Fitting a nanobody to a bacterial phenylacetic acid degradation-related protein

The surface covered by this nanobody was a stretch of beta strands, with a few neighbouring loop residues, on a bacterial phenylacetic acid degradation-related protein. It mixed leucines with polar serine, threonine and glutamine side chains. Every structure was predicted, and every binding outcome was inferred from those predictions, never measured.

Target sequence: MSVKQEKVLQALRRQVSEQPLAPKMGLDLIEVSPGRSKVTMQTGSWCLNILGGIHGTAIFALIDEAFQAACNAYGTVAVALNMTLTFHQAPQVGEVLTAAAQELHRGGRTATYLISVTDSENRLIATCQALAYRKKERLPFLPDDAA

Starting nanobody: QVQLQESGGGLVQAGGSLRLSCAASERLSSFLLVGWFRQGPGKEREFAAAIIWAFGDTYYADSVKGRFTISRDNDKNTVYLQMNSLKPDDTAVYYCAAVRSVPDSFPLTAGDFDYWGQGTQVTVSS

Here is the predicted structure of the unmutated complex.
């Protein structure tokens, strides 16, 4: 890993950790590299749906955090064009959920990603397939000497 | 306890076809990826094909692209490997494999998969 790449990842980790949503939802970026990430989310009563289970929007927020970290870890802006989510089973409230993202294919201006959400017992909670649009502009929060 | 069971192996002449099947003791839809690996004589187990169960997207090793087709049947809880234009180099034990979490990298390797069948022998005669 080059010095410039390390600076991109350091800046990305800081930006993710400082976003107000992350501490409110218990999101923690535990791994990131170009095209790859892992994020955890501590579940609890704050994210219950009307049936007393974990709200789908909380699971999506976890997925989106992993996706955005992975696709932006190259140092240029990437945004979501499409995200398709399948819920497999309900997790237990209080569980820590893990989203893992991996780039599958890199096209001209797009890239495809697979994201899985698992619980502490490695049960598959959700699967997401996502399409990123890659822009040429630098991430706005990078220091001048990072890219 | 997850059990995967391959079937459909056998002896075939070069240029011929075989279809492998893999049945599972639980719903294959509970896995992220389901696929096939093979191990030829004196070789390491290598990736052949995989399918993302929820979405149906497929991936192939370069050595089998255009000749092998992976497919799924959710109603029968079965994954298939259709092998056409077989060559003697395709002689191997073929393994069904599955995993619940995203792999560490592509291309896929055996280390990315957690659940394995016992294998079925495919022998391609010249």
């Amino acid at each position: 890993m080059s010095v410039k790449q390390e600076k991109v990842l350091q800046a990305l980790r800081r930006q993710v950790s400082e976003q107000p949503l992350a501490p409110k939802m218990g999101l923690d970026l535990i791994e990131v590299s170009p095209g790859r990430s892992k994020v955890t989310m501590q579940t609890g009563s704050w994210c219950l749906n009307i049936l007393g289970g974990i709200h789908g929007t909380a699971i999506f927020a976890l997925i989106d955090e992993a996706f955005q970290a992975a696709c932006n870890a190259y140092g240029t802006v990437a945004v979501a064009l499409n995200m398709t989510l399948t819920f497999h089973q309900a997790p237990q409230v209080g569980e820590v959920l893990t989203a893992a993202a991996q780039e599958l294919h890199r096209g001209g201006r797009t890239a495809t990603y697979l994201i899985s959400v698992t619980d502490s017992e490695n049960r598959l909670i959700a699967t997401c397939q996502a399409l990123a649009y890659r822009k040429k502009e630098r991430l706005p929060f990078l220091p001048d000497d990072a890219a | 306890q997850v059990q995967l069971q391959e079937s459909g192996g056998g002896l075939v002449q070069a240029g011929g076809s075989l279809r492998l099947s893999c049945a599972a003791s639980e719903r294959l839809s509970s896995f992220l990826l389901v696929g096939w690996f093979r191990q030829g004589p004196g070789k390491e187990r290598e990736f052949a094909a995989a399918i993302i169960w929820a979405f149906g997207d497929t991936y192939y090793a370069d050595s089998v692209k255009g000749r092998f087709t992976i497919s799924r049947d959710n109603d029968k809880n079965t994954v298939y490997l259709q092998m056409n234009s077989l060559k003697p180099d395709d002689t191997a034990v073929y393994y069904c494999a599955a995993v619940r979490s995203v792999p560490d990298s592509f291309p896929l390797t055996a280390g990315d998969f957690d659940y394995w069948g016992q294998g079925t022998q495919v022998t391609v005669s010249s």

Numbering ran sequentially along each chain, without an antibody scheme. Initially, the binder's CDR1 and CDR2 loops lay around target Leu114, Thr127 and Gln129, while CDR3 reached target Ser116, Gln102, Leu104 and Arg36. Each step was made on the running best and compared with it, and only substitutions that raised the ranking were carried forward.

The first step, p.Phe31Tyr, ranked far lower than the start. In CDR1, Phe31 had only grazed target Leu124, yet adding a hydroxyl left no reliably predicted binding position. That faint contact did not explain the loss.

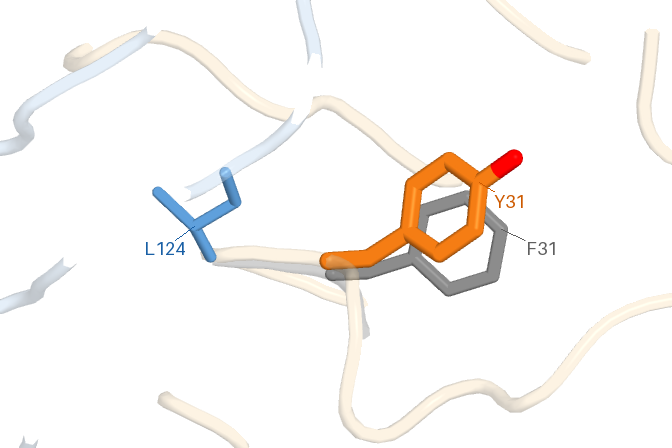
The p.Phe31Tyr site is shown with the old side chain gray, the new one orange and target Leu124 blue. Here and below, any dashes link polar atoms that lie close in one sampled model; the text follows the consensus of the predictions, so the two can differ.

Next, p.Phe31Trp + p.Arg100Lys + p.Ser101Pro + p.Phe106Leu underperformed badly in silico. In CDR3, Phe106 had rested against target Gln102 and Leu104, whereas the other replaced residues made marginal contacts. The complex became uncertain, perhaps through tryptophan's bulk or proline's rigidity.

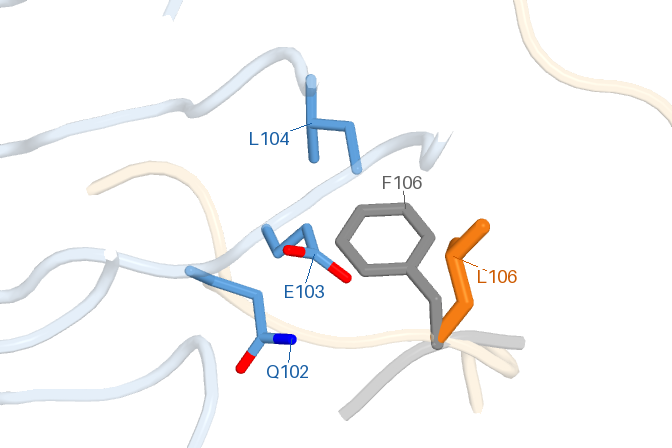
Here p.Phe106Leu is overlaid on the earlier pose beside target Gln102, Glu103 and Leu104.

With p.Leu32Ile + p.Ile52Tyr + p.Asp104Tyr + p.Phe106His, the ranking fell steeply. Binder Leu32 and Ile52 had shared target Leu114, and binder Asp104 had formed a salt bridge with target Arg36. Hydrophobic shape and charge changed together, so the lack of a dependable pose had no identifiable single cause.

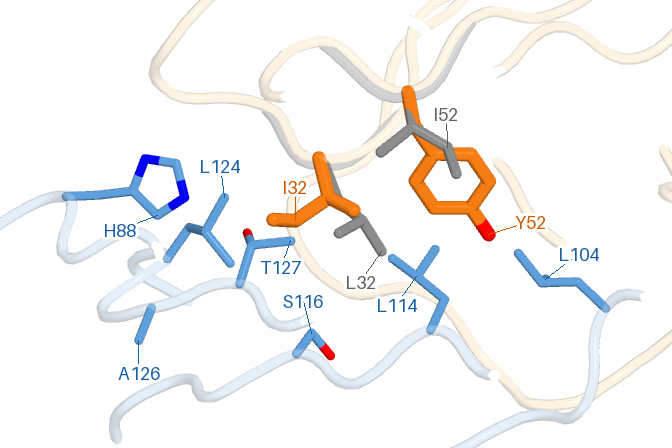
Substitutions p.Leu32Ile + p.Ile52Tyr are laid onto the earlier pose near target Leu114, Ser116 and Thr127.

The CDR3 substitution p.Tyr115Phe ranked about level. Removing the hydroxyl cost only a glancing contact with target Asn122, which apparently mattered little.

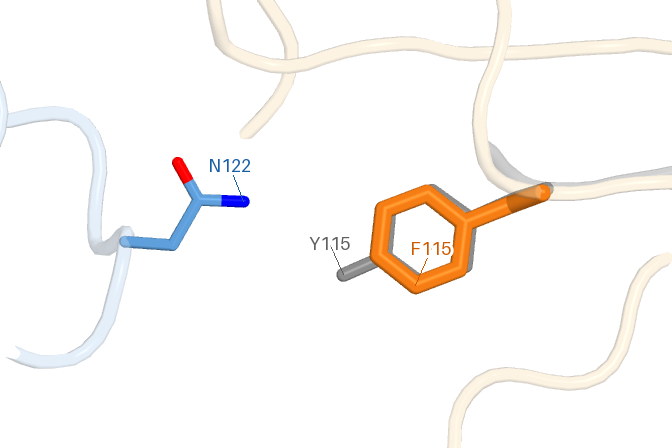
Substitution p.Tyr115Phe appears with target Asn122.

In CDR2, p.Ile52Leu ranked far lower. Isoleucine had leaned on target Leu114, but the leucine variant could not be placed reliably. Because these side chains are isomers, the result suggested a need for branching at the beta carbon, next to the backbone.

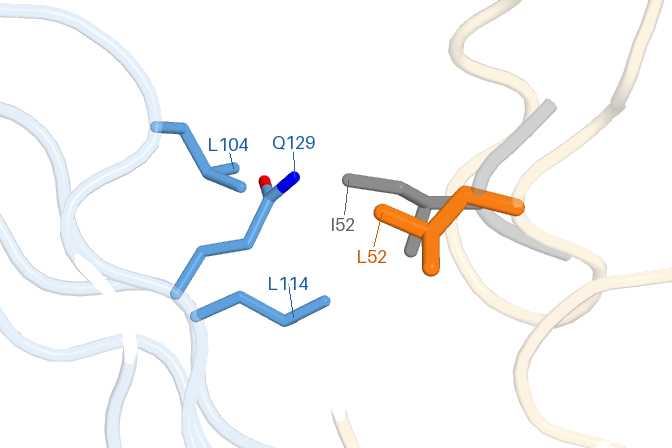
Target Leu104, Leu114 and Gln129 are drawn around p.Ile52Leu.

The combination p.Trp53Val + p.Phe55Val + p.Val102Thr + p.Ser105Phe greatly underperformed in silico. Binder Phe55 had spanned target Thr84, Thr127, Cys128 and Gln129, and binder Val102 had met target Ala100, Gln102, Leu114 and Ser116. No convincing complex remained, possibly because the ring was lost or a nonpolar contact became polar.

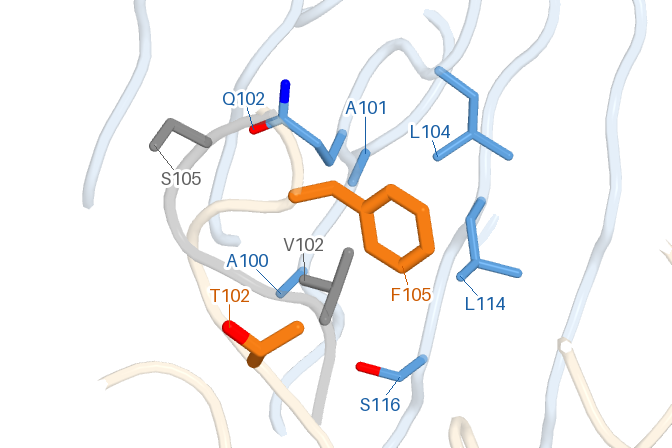
Substitutions p.Val102Thr + p.Ser105Phe are overlaid on the earlier pose near target Ala100, Gln102, Leu114 and Ser116.

A charge reversal in CDR2, p.Asp57Arg, left the ranking essentially unchanged. Aspartate's hydrogen bond to target Gln129 gave way to light contacts with target Leu104, His105, Thr112 and Gln129. Neither that bond nor the negative charge seemed essential.

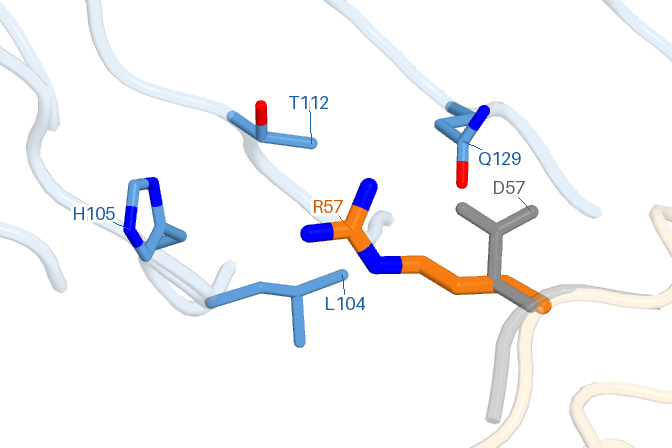
Substitution p.Asp57Arg is shown with target Leu104, His105, Thr112 and Gln129.

The step p.Ala54Gly + p.Pro103Arg + p.Phe106Ile + p.Tyr115Asn ranked much lower. Binder Ala54 had sat against target Thr86 and Thr127, and binder Pro103 had skimmed target Gln102. Adding glycine and removing proline may have loosened both loops, though the unreliable model could not confirm this.

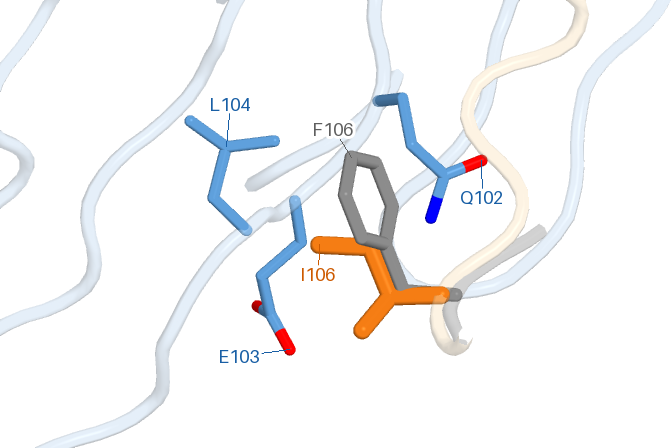
Here p.Phe106Ile is superimposed on the earlier pose beside target Gln102, Glu103 and Leu104.

On its own, p.Phe106Leu roughly tied with the running best, still the starting design. Leucine kept the contact with target Leu104 and gave up that with target Gln102. The ring therefore seemed dispensable, and this substitution alone did not account for the earlier loss that included it.

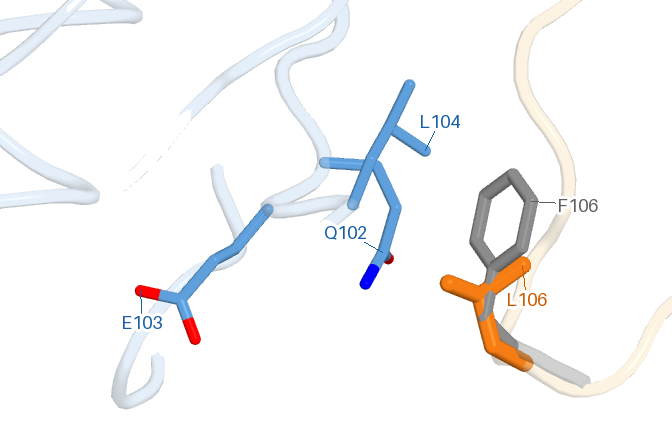
Target Gln102, Glu103 and Leu104 accompany p.Phe106Leu.

Then p.Ile52Val + p.Ala54Val + p.Asp57Ser + p.Asp104Asn outperformed the start in silico and became the running best. In CDR2, Val52 retained beta branching and the contact with target Leu114, Val54 reached target His88 as well as Thr86 and Thr127, and Ser57 preserved the hydrogen bond to target Gln129. In CDR3, Asn104 traded the salt bridge to target Arg36 for a backbone hydrogen bond. Binder Ser29 lost its backbone hydrogen bond to target His88. Fuller packing, or fewer charges to strip of water, might have helped, but no substitution was isolated as the cause.

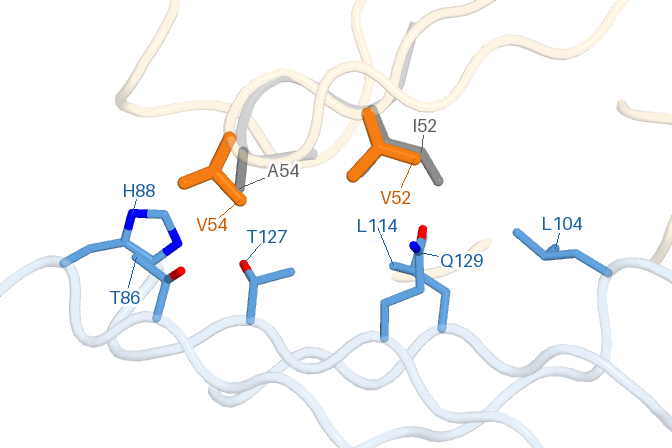
Substitutions p.Ala54Val + p.Ile52Val appear with target Thr86, His88, Leu114 and Thr127.

On this background, p.Leu33Phe in CDR1 ranked lower. Both side chains contacted target Leu114, but binder Phe55 now met it too, and binder Leu32 lost its packing against target Ser116. The larger ring may have displaced its neighbours.

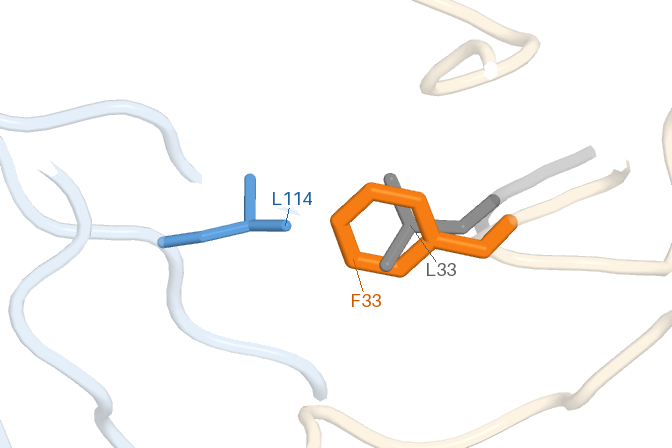
Substitution p.Leu33Phe is drawn beside target Leu114.

The CDR3 substitution p.Val102Ala ranked far higher and became the running best. Alanine kept the contact with target Ala100 and the backbone hydrogen bond to target Ser116, while shedding valine's packing against target Gln102, Leu114, Ile115 and Ser116. Binder Pro103 now settled against target Gln102. A smaller side chain plausibly let the loop seat better, a reminder that a residue touching many neighbours can also be crowding them.

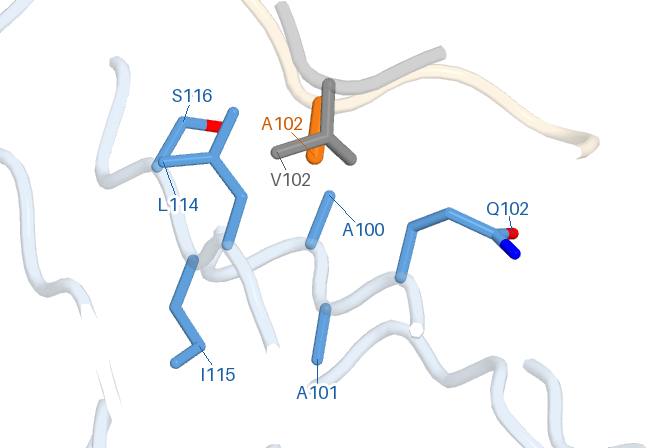
Target Ala100, Gln102, Leu114, Ile115 and Ser116 surround p.Val102Ala.

After p.Val54Leu + p.Tyr59Phe + p.Ser101Pro + p.Ala102Pro, the design ranked far lower. Binder Val54 had contacted target Thr86, His88 and Thr127, and binder Tyr59 had covered target Leu104, but the variant's placement was uncertain. Proline restricts the backbone and lacks an amide hydrogen, so it may have disrupted the bond between binder position 102 and target Ser116.

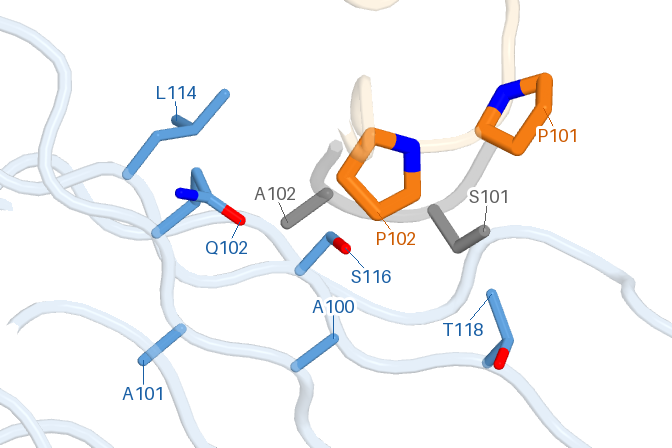
Substitutions p.Ala102Pro + p.Ser101Pro are shown near target Ala100, Ser116 and Thr118.

The step p.Val54Tyr + p.Arg100Thr + p.Ala102Pro + p.Ser105Leu underperformed heavily in silico. Binder Arg100 and Ser105 had been peripheral, but proline again replaced the alanine bonded to target Ser116, and a bulkier residue again replaced the valine by target Thr86. Either could have explained why no trustworthy pose emerged.

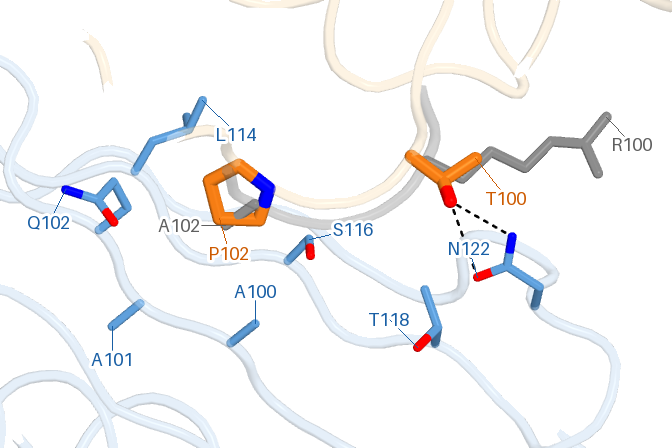
Substitutions p.Ala102Pro + p.Arg100Thr appear near target Ala100, Ser116, Thr118 and Asn122.

With p.Ser57Thr, the ranking held about steady. Threonine also carries a hydroxyl and kept the hydrogen bond to target Gln129. Its extra methyl brought no evident benefit, and serine stayed.

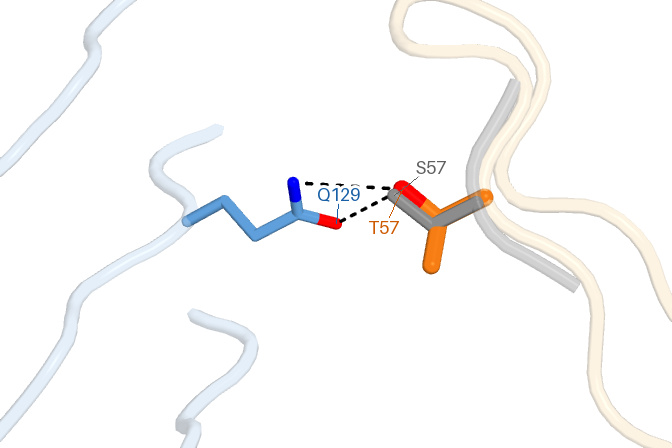
Substitution p.Ser57Thr is drawn with target Gln129.

The combination p.Phe55Val + p.Asn104Arg + p.Ser105Val + p.Tyr115Phe ranked far below the running best. It removed the ring lying over target Thr127 and Gln129, and put a positive charge where binder Asn104 had hydrogen-bonded to target Arg36. Lost packing and repulsion were both plausible, but the predicted complex was too uncertain to tell.

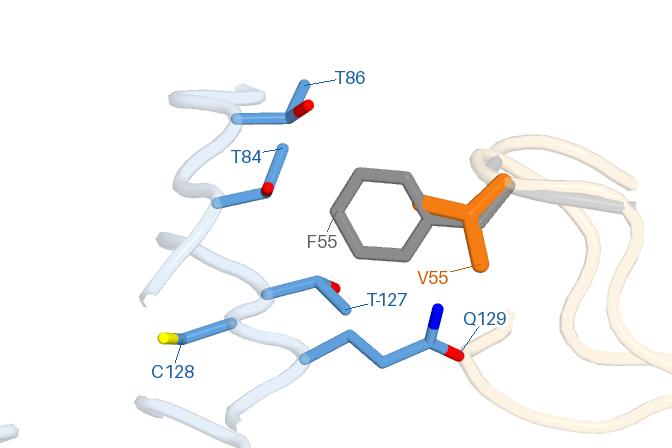
Here p.Phe55Val is laid onto the earlier pose beside target Thr84, Thr127, Cys128 and Gln129.

For p.Phe55Ile + p.Tyr59Gln + p.Ala102Asp + p.Leu108Gly, the result was a much lower rank. The binder lost the rings that had met target Thr127 and Leu104, and gained a carboxylate where alanine had fitted against target Ala100. Burying an unpaired charge is costly and may have contributed to the absence of a clear pose.

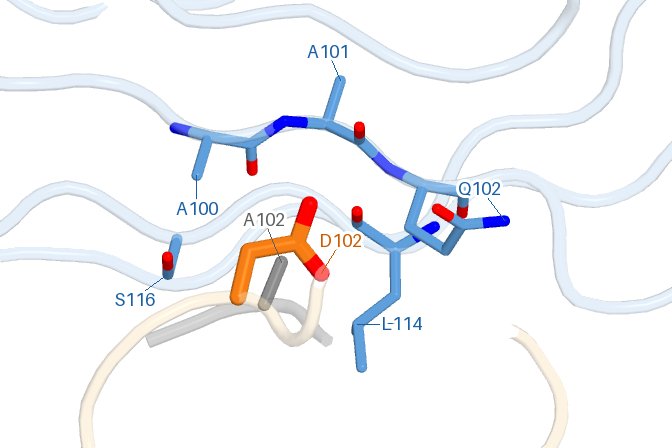
Substitution p.Ala102Asp is overlaid on the earlier pose near target Ala100, Gln102, Leu114 and Ser116.

The overall best carried p.Ile52Val + p.Ala54Val + p.Asp57Ser + p.Val102Ala + p.Asp104Asn. It ranked far higher than the start and had a confidently predicted interface.

Final nanobody: QVQLQESGGGLVQAGGSLRLSCAASERLSSFLLVGWFRQGPGKEREFAAAIVWVFGSTYYADSVKGRFTISRDNDKNTVYLQMNSLKPDDTAVYYCAAVRSAPNSFPLTAGDFDYWGQGTQVTVSS

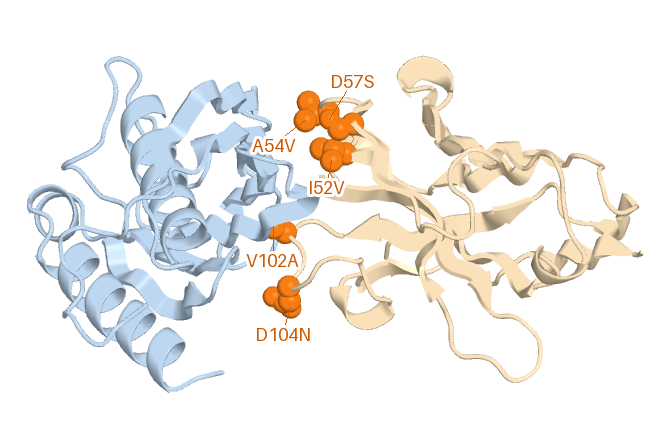
The final complex shows the target in pale blue and the binder in pale orange, with side chains that differ from the start as orange spheres.

The predictions favored compact aliphatic side chains around target Leu114, supplied by binder Leu32, Leu33 and a beta-branched residue at 52. Binder Val54 and the aromatic Phe55 covered the region around target Thr127, while binder Tyr59 and either phenylalanine or leucine at 106 met target Leu104. The clearest gain came from a small alanine at binder position 102, which kept the backbone bond to target Ser116 as binder Pro103 met target Gln102. Neutral polar residues at binder positions 57 and 104 served target Gln129 and Arg36, although 57 also tolerated charge.

The predictions disfavored tyrosine at binder position 31, phenylalanine at 33 and leucine at 52. Proline or aspartate at 102, bulkier residues at 54 and loss of the ring at 55 also looked worth avoiding, although these were only tried alongside other substitutions.